Engineer: How can a nanobody grip a helical surface where greasy side chains lie among charged and polar ones? Our target is the chromosome partition protein Smc from Candidatus Dojkabacteria, possibly just one domain.

Target sequence: MAGAPQIGQLKSEISSAEKQKGAVSNQRSELQKGISQMQDAISSIGSNITRLRSQLSGQIPPEARKQITDQLSKLNNQRKTLQLRLAKAREQLGQTSEAIKGISAGIAARKSALTRLTGQLTRMPMYNREMGTKKG

Starting nanobody: QVQLQESGGGLVQPGGSLRLSCAASGLTHSRYLPSWYRQAPGKERELVATTIGSGTVSQYADSVKGRFTISRDNAKNTVSLQMNSLKPEDTAVYYCNLMRTSSGTVEEYWGQGTQVTVSS

Analyst: It has to cover the greasy patches while leaving polar groups with partners. All structures and binding outcomes here are computed, not measured. Numbering runs sequentially along each chain, without an antibody scheme.

Engineer: The binder's Ser58, in CDR2, makes a backbone hydrogen bond to target Gln92. What does Ser58Glu do to engagement?

Analyst: Probably nothing, so the parent stays. Glu58 only grazes Gln92. Binder Asp62 gains a salt bridge to target Lys88, but other contacts disappear, and the changes may cancel.

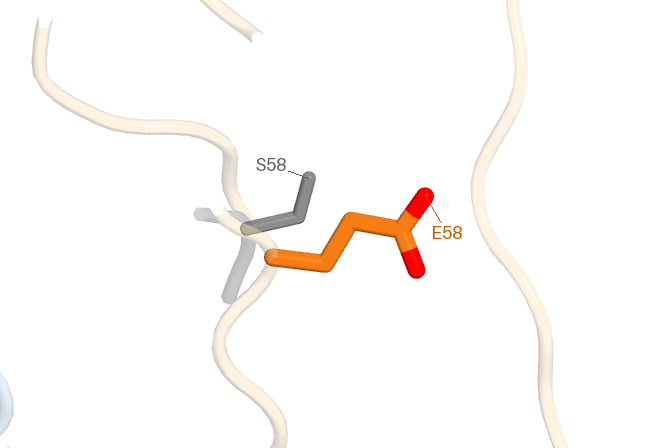
Ser58Glu, with no target residue near enough to draw; close-ups show old side chains in gray, new ones in orange and target residues in blue. Dashes in these pictures mark polar contacts in a single prediction; the text follows the consensus of the predictions, so the two can differ.

Engineer: Thr101 in CDR3 rests against target Ala41. Is Thr101Leu a better binder?

Analyst: Yes, it is predicted to be, and it becomes the parent. Leucine also rests on Ala41, and a larger nonpolar side chain plausibly covers that methyl group better. The design improves despite losing binder Gly104's backbone bond to target Asn48.

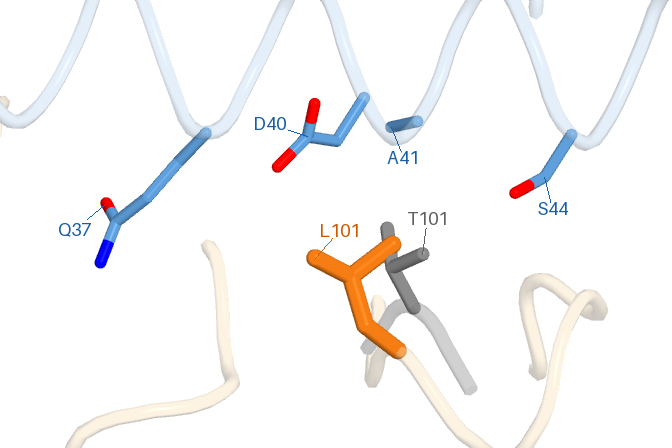
Thr101Leu beside target Gln37, Asp40, Ala41 and Ser44.

Engineer: Ser30 in CDR1 skims target Gln37, while Val57 in CDR2 packs against target Gln27 and Leu31. Is Ser30His with Val57Trp a gain or a loss?

Analyst: A large predicted loss. His30 finds no steady partner. Trp57 adds target Glu30 to its contacts, but the binder shifts, losing hydrogen bonds from its Tyr37 to target Arg85 and its Ser58 to target Gln92. Tryptophan may be too bulky, though neither substitution is isolated.

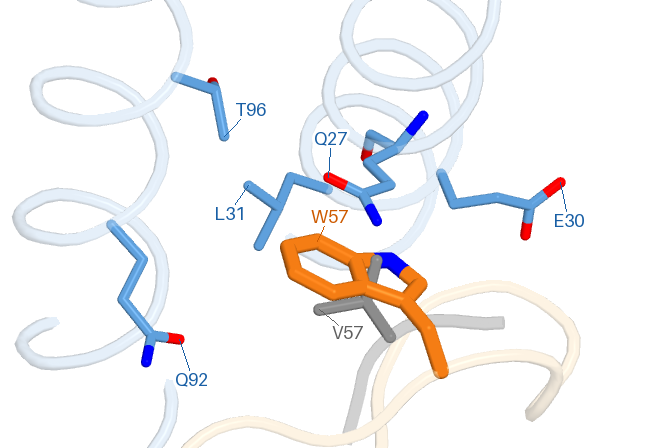
Val57Trp among target Gln27, Glu30, Leu31, Gln92 and Thr96.

Engineer: Leu33 in CDR1 hardly reaches target Gln37, Met38 and Leu82, and Gly104 in CDR3 brushes target Ser44 and Asn48. Do Leu33Phe and Gly104Arg push affinity up or down?

Analyst: Up, in the model, and both carry forward. Phe33 packs against Gln37, Met38 and Ala41, while Arg104 makes backbone hydrogen bonds to Ser44 and Asn48. Binder Thr50 also gains a hydrogen bond to target Arg85. The ring may fill spare room and arginine may steady its loop, but the credit cannot be divided.

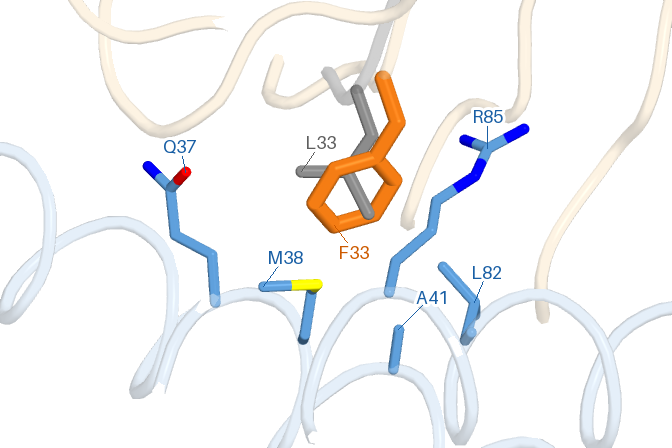
Leu33Phe with target Gln37, Met38, Ala41, Leu82 and Arg85.

Engineer: With Phe33 so placed, and CDR3's Met99 lying against target Gln78, Thr81 and Leu82, do Phe33Ile and Met99Leu weaken or strengthen binding?

Analyst: They are expected to weaken it. Ile33 makes only glancing contact, Leu99 keeps just Leu82, and Thr50's bond to Arg85 goes. Both replacements are nonpolar, so lost reach is a likely problem at either position or both.

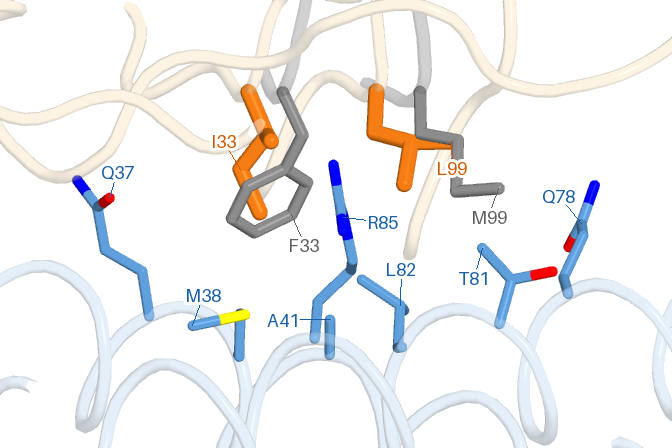
Phe33Ile and Met99Leu facing target Gln37, Met38, Ala41, Gln78, Thr81, Leu82 and Arg85.

Engineer: Thr56 in CDR2 just grazes target Glu30. Is Thr56Arg predicted to strengthen or weaken binding?

Analyst: Neither; predicted binding stays about the same, and the parent is kept. Arg56 leans on Glu30, but the added contact apparently offers little.

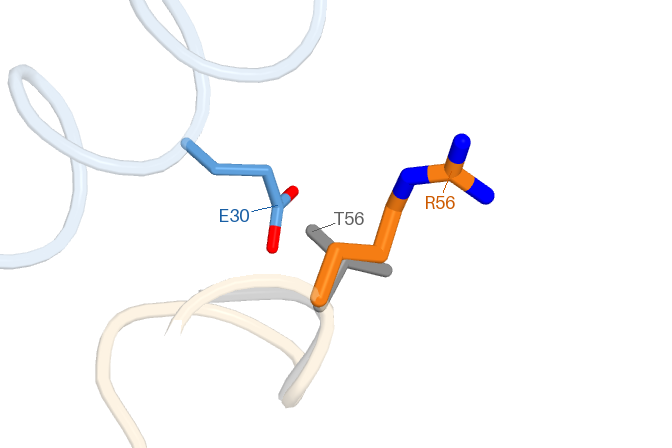
Thr56Arg next to target Glu30.

Engineer: The binder's Arg31, in CDR1, packs on target Gln37 and forms a salt bridge with target Asp40. What follows from Arg31Tyr?

Analyst: Probably weaker engagement. Tyrosine keeps the packing and hydrogen-bonds to Gln37, but the salt bridge goes. Phe33 also loses target Ala41, and Thr50 its bond to Arg85, suggesting that the rigid ring disturbs the surrounding fit.

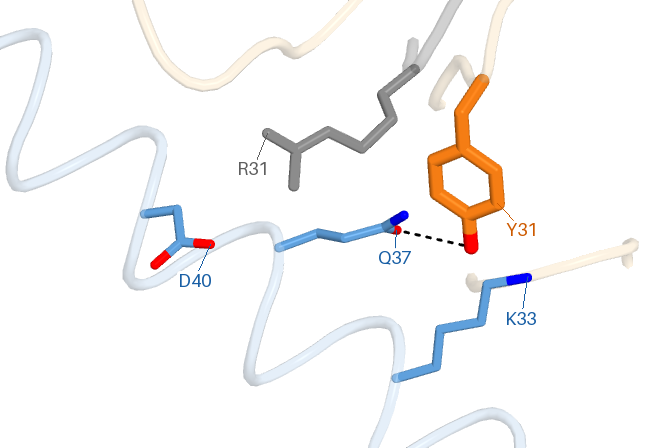
Arg31Tyr near target Lys33, Gln37 and Asp40.

Engineer: Glu108 in CDR3 packs against target Gln78 and hydrogen-bonds to it. Does Glu108Asp make a better binder?

Analyst: No, a poorer one by prediction. Aspartate keeps both interactions, yet Thr50's bond to Arg85 is lost. The shorter side chain might tug the binder out of position, but the local contacts do not explain the result.

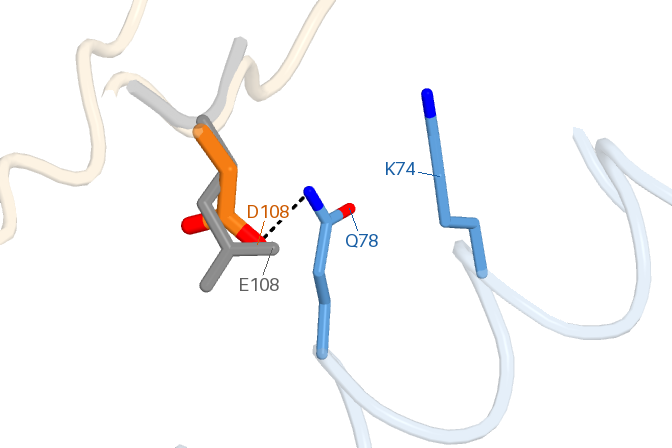
Glu108Asp near target Lys74 and Gln78.

Engineer: The parent still has Arg31 against target Gln37 and Asp40. Is Arg31Thr a gain or a loss?

Analyst: A predicted gain, giving a new parent. Threonine keeps the Gln37 packing, while the salt bridge and Met99's contact with target Thr81 vanish. So the bridge is dispensable in the model. Given the tyrosine result, a compact side chain may fit more easily here.

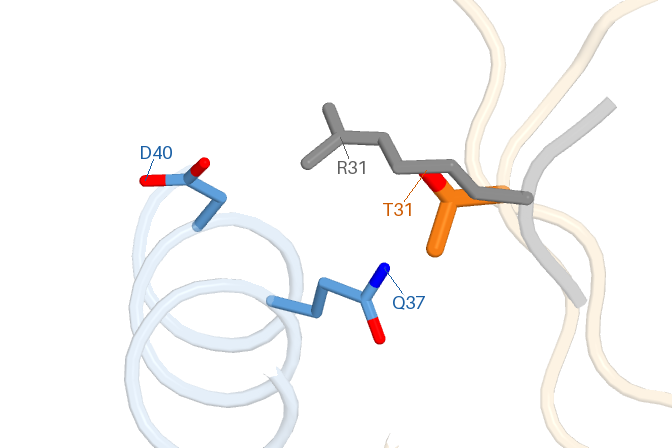
Arg31Thr beside target Gln37 and Asp40.

Engineer: Binder Ser30 now has no steady target contact, and Thr56 still skims target Glu30. Does Ser30Asn with Thr56Arg move affinity up or down?

Analyst: Down, as modelled. Asn30 remains without a partner. Arg56 touches target Asn26 and forms a salt bridge and backbone bond with Glu30, but binder Thr31, Phe33 and Gln59 each lose some packing. Disturbance of CDR1 may outweigh the new bridge.

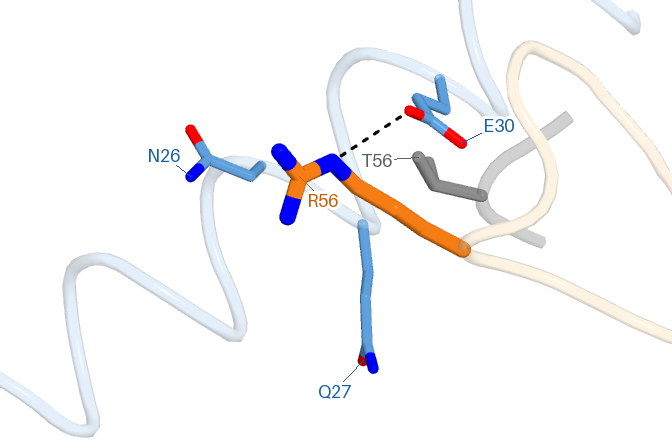
Thr56Arg with target Asn26, Gln27 and Glu30.

Engineer: Gly53 in CDR2 lightly touches target Glu30, Gly34 and Gln37. Does Gly53Ala weaken or strengthen binding?

Analyst: It greatly weakens predicted binding. Alanine packs on Glu30 and binder Leu101 gains contacts, but Thr31 loses Gln37, Phe33 loses Ala41, and Thr50 loses its Arg85 bond. Perhaps there is no room for a methyl group, or the loop needs glycine's backbone freedom.

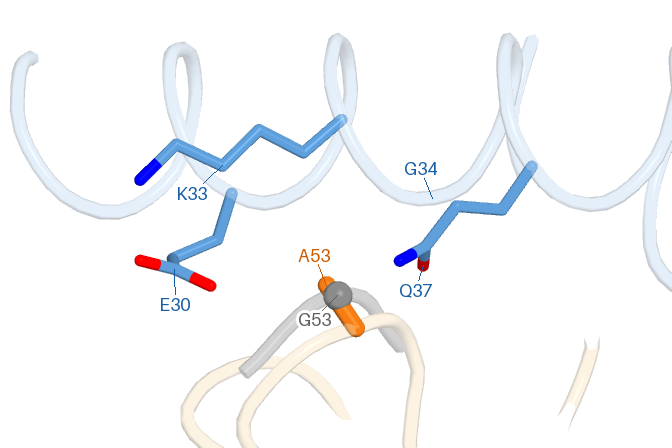
Gly53Ala opposite target Glu30, Lys33, Gly34 and Gln37.

Engineer: Phe33 now covers target Gln37, Met38, Ala41 and Leu82. Thr50 in CDR2 packs against target Arg85 and hydrogen-bonds to it. What is predicted for Phe33Glu with Thr50Val?

Analyst: Weaker binding. Glu33 gives up the ring's packing and scarcely reaches Arg85. Val50 still packs there but has no hydroxyl for bonding, and binder Ser35 loses its Arg85 bond too. Either change could hurt, since one puts charge by a greasy patch and the other removes a polar partner.

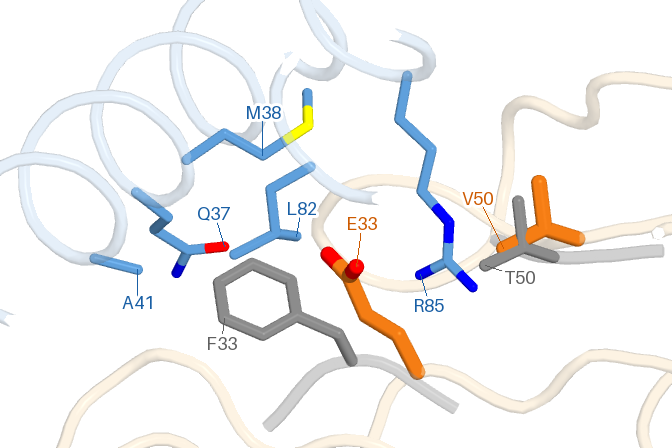
Phe33Glu and Thr50Val with target Gln37, Met38, Ala41, Leu82 and Arg85.

Engineer: Thr56 still only brushes target Glu30. How does Thr56Arg alone affect this parent's engagement?

Analyst: Probably no change, so threonine stays. Arg56 packs on Glu30, and both it and binder Gly55 make backbone bonds there, without evident benefit. That points to Ser30Asn, or the combination, as the cause of the earlier paired loss.

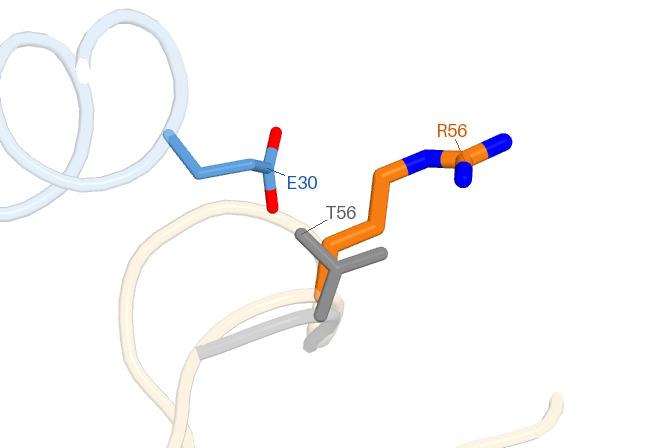
Thr56Arg alongside target Glu30.

Engineer: Gln59 in CDR2 packs on target Arg85 and Lys88, and hydrogen-bonds to Arg85's backbone and to target Gln92. Is Gln59Tyr a better binder?

Analyst: No, it is predicted to be far poorer. The model cannot place this design confidently, so no new contacts can be described. Glutamine's slim amide both donates and accepts hydrogen bonds, and a bulky ring probably cannot reproduce that arrangement.

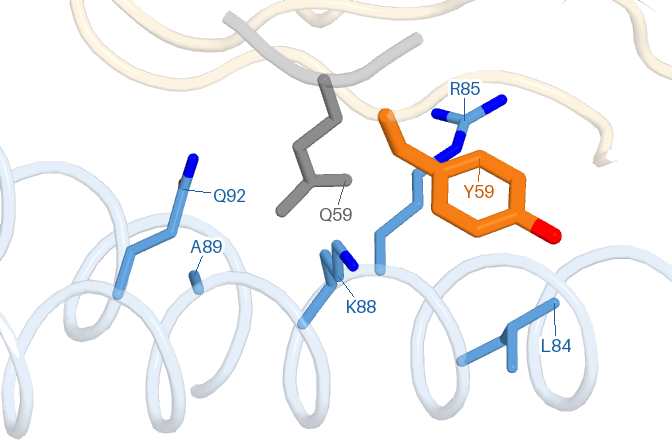
Gln59Tyr near target Leu84, Arg85, Lys88, Ala89 and Gln92.

Engineer: Binder Thr31 sits against target Gln37, and Leu101 now touches target Asp40 and Ala41. Is Thr31His with Leu101Ile a gain or a loss?

Analyst: A large computed loss. His31 hardly meets Gln37, and Ile101 keeps only Ala41. Another ring at position 31 may fit badly, or isoleucine's earlier branching may spoil the packing; this pair cannot tell us which.

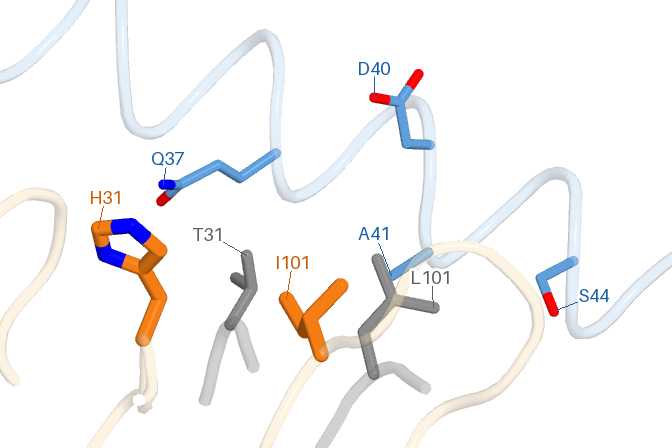
Thr31His and Leu101Ile with target Gln37, Asp40, Ala41 and Ser44.

Engineer: Ser35 in CDR1 hydrogen-bonds to target Arg85, and Val57 still packs on target Gln27 and Leu31. Do Ser35Asp and Val57Phe push affinity up or down?

Analyst: Far down, in the prediction. Asp35 forms a salt bridge with Arg85, and Phe57 extends to target Gln92 and Thr96. However, Thr50's bond and Gln59's packing with Arg85 disappear. The new charge may disrupt that network, or the ring may crowd the site.

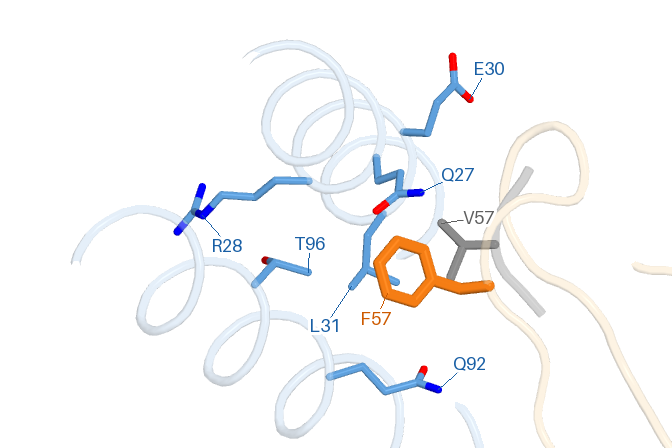
Val57Phe among target Gln27, Arg28, Glu30, Leu31, Gln92 and Thr96.

Engineer: Which design comes out best overall?

Analyst: The one carrying Arg31Thr, Leu33Phe, Thr101Leu and Gly104Arg. It is predicted to bind far better than the start, with a confidently modelled interface.

Final nanobody: QVQLQESGGGLVQPGGSLRLSCAASGLTHSTYFPSWYRQAPGKERELVATTIGSGTVSQYADSVKGRFTISRDNAKNTVSLQMNSLKPEDTAVYYCNLMRLSSRTVEEYWGQGTQVTVSS

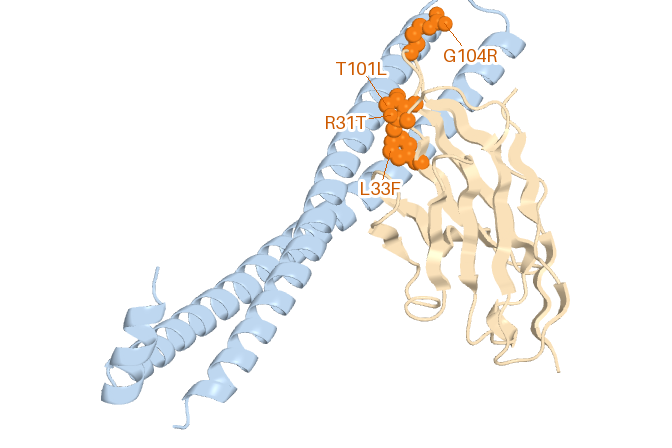
The final complex, with the target pale blue, the binder pale orange and side chains that differ from the start as orange spheres.

Engineer: What does this target want from a binder?

Analyst: The predictions favor nonpolar cover around target Met38, Ala41 and Leu82, supplied by binder Phe33, Met99 and Leu101. They favor compact Thr31 against target Gln37, glycine at binder position 53, and Glu108 over aspartate against target Gln78. Neutral polar groups on binder Ser35, Tyr37, Thr50 and Gln59 hold target Arg85, while Arg104's backbone meets target Asn48.

They disfavor rings at binder positions 31 and 59, and any side chain at 53, judging by alanine. Aromatics at 57 and replacements for Ser30 also look risky, though the evidence comes from paired substitutions. An added salt bridge is no guarantee: in these predictions, preserving the surrounding fit seems to matter more.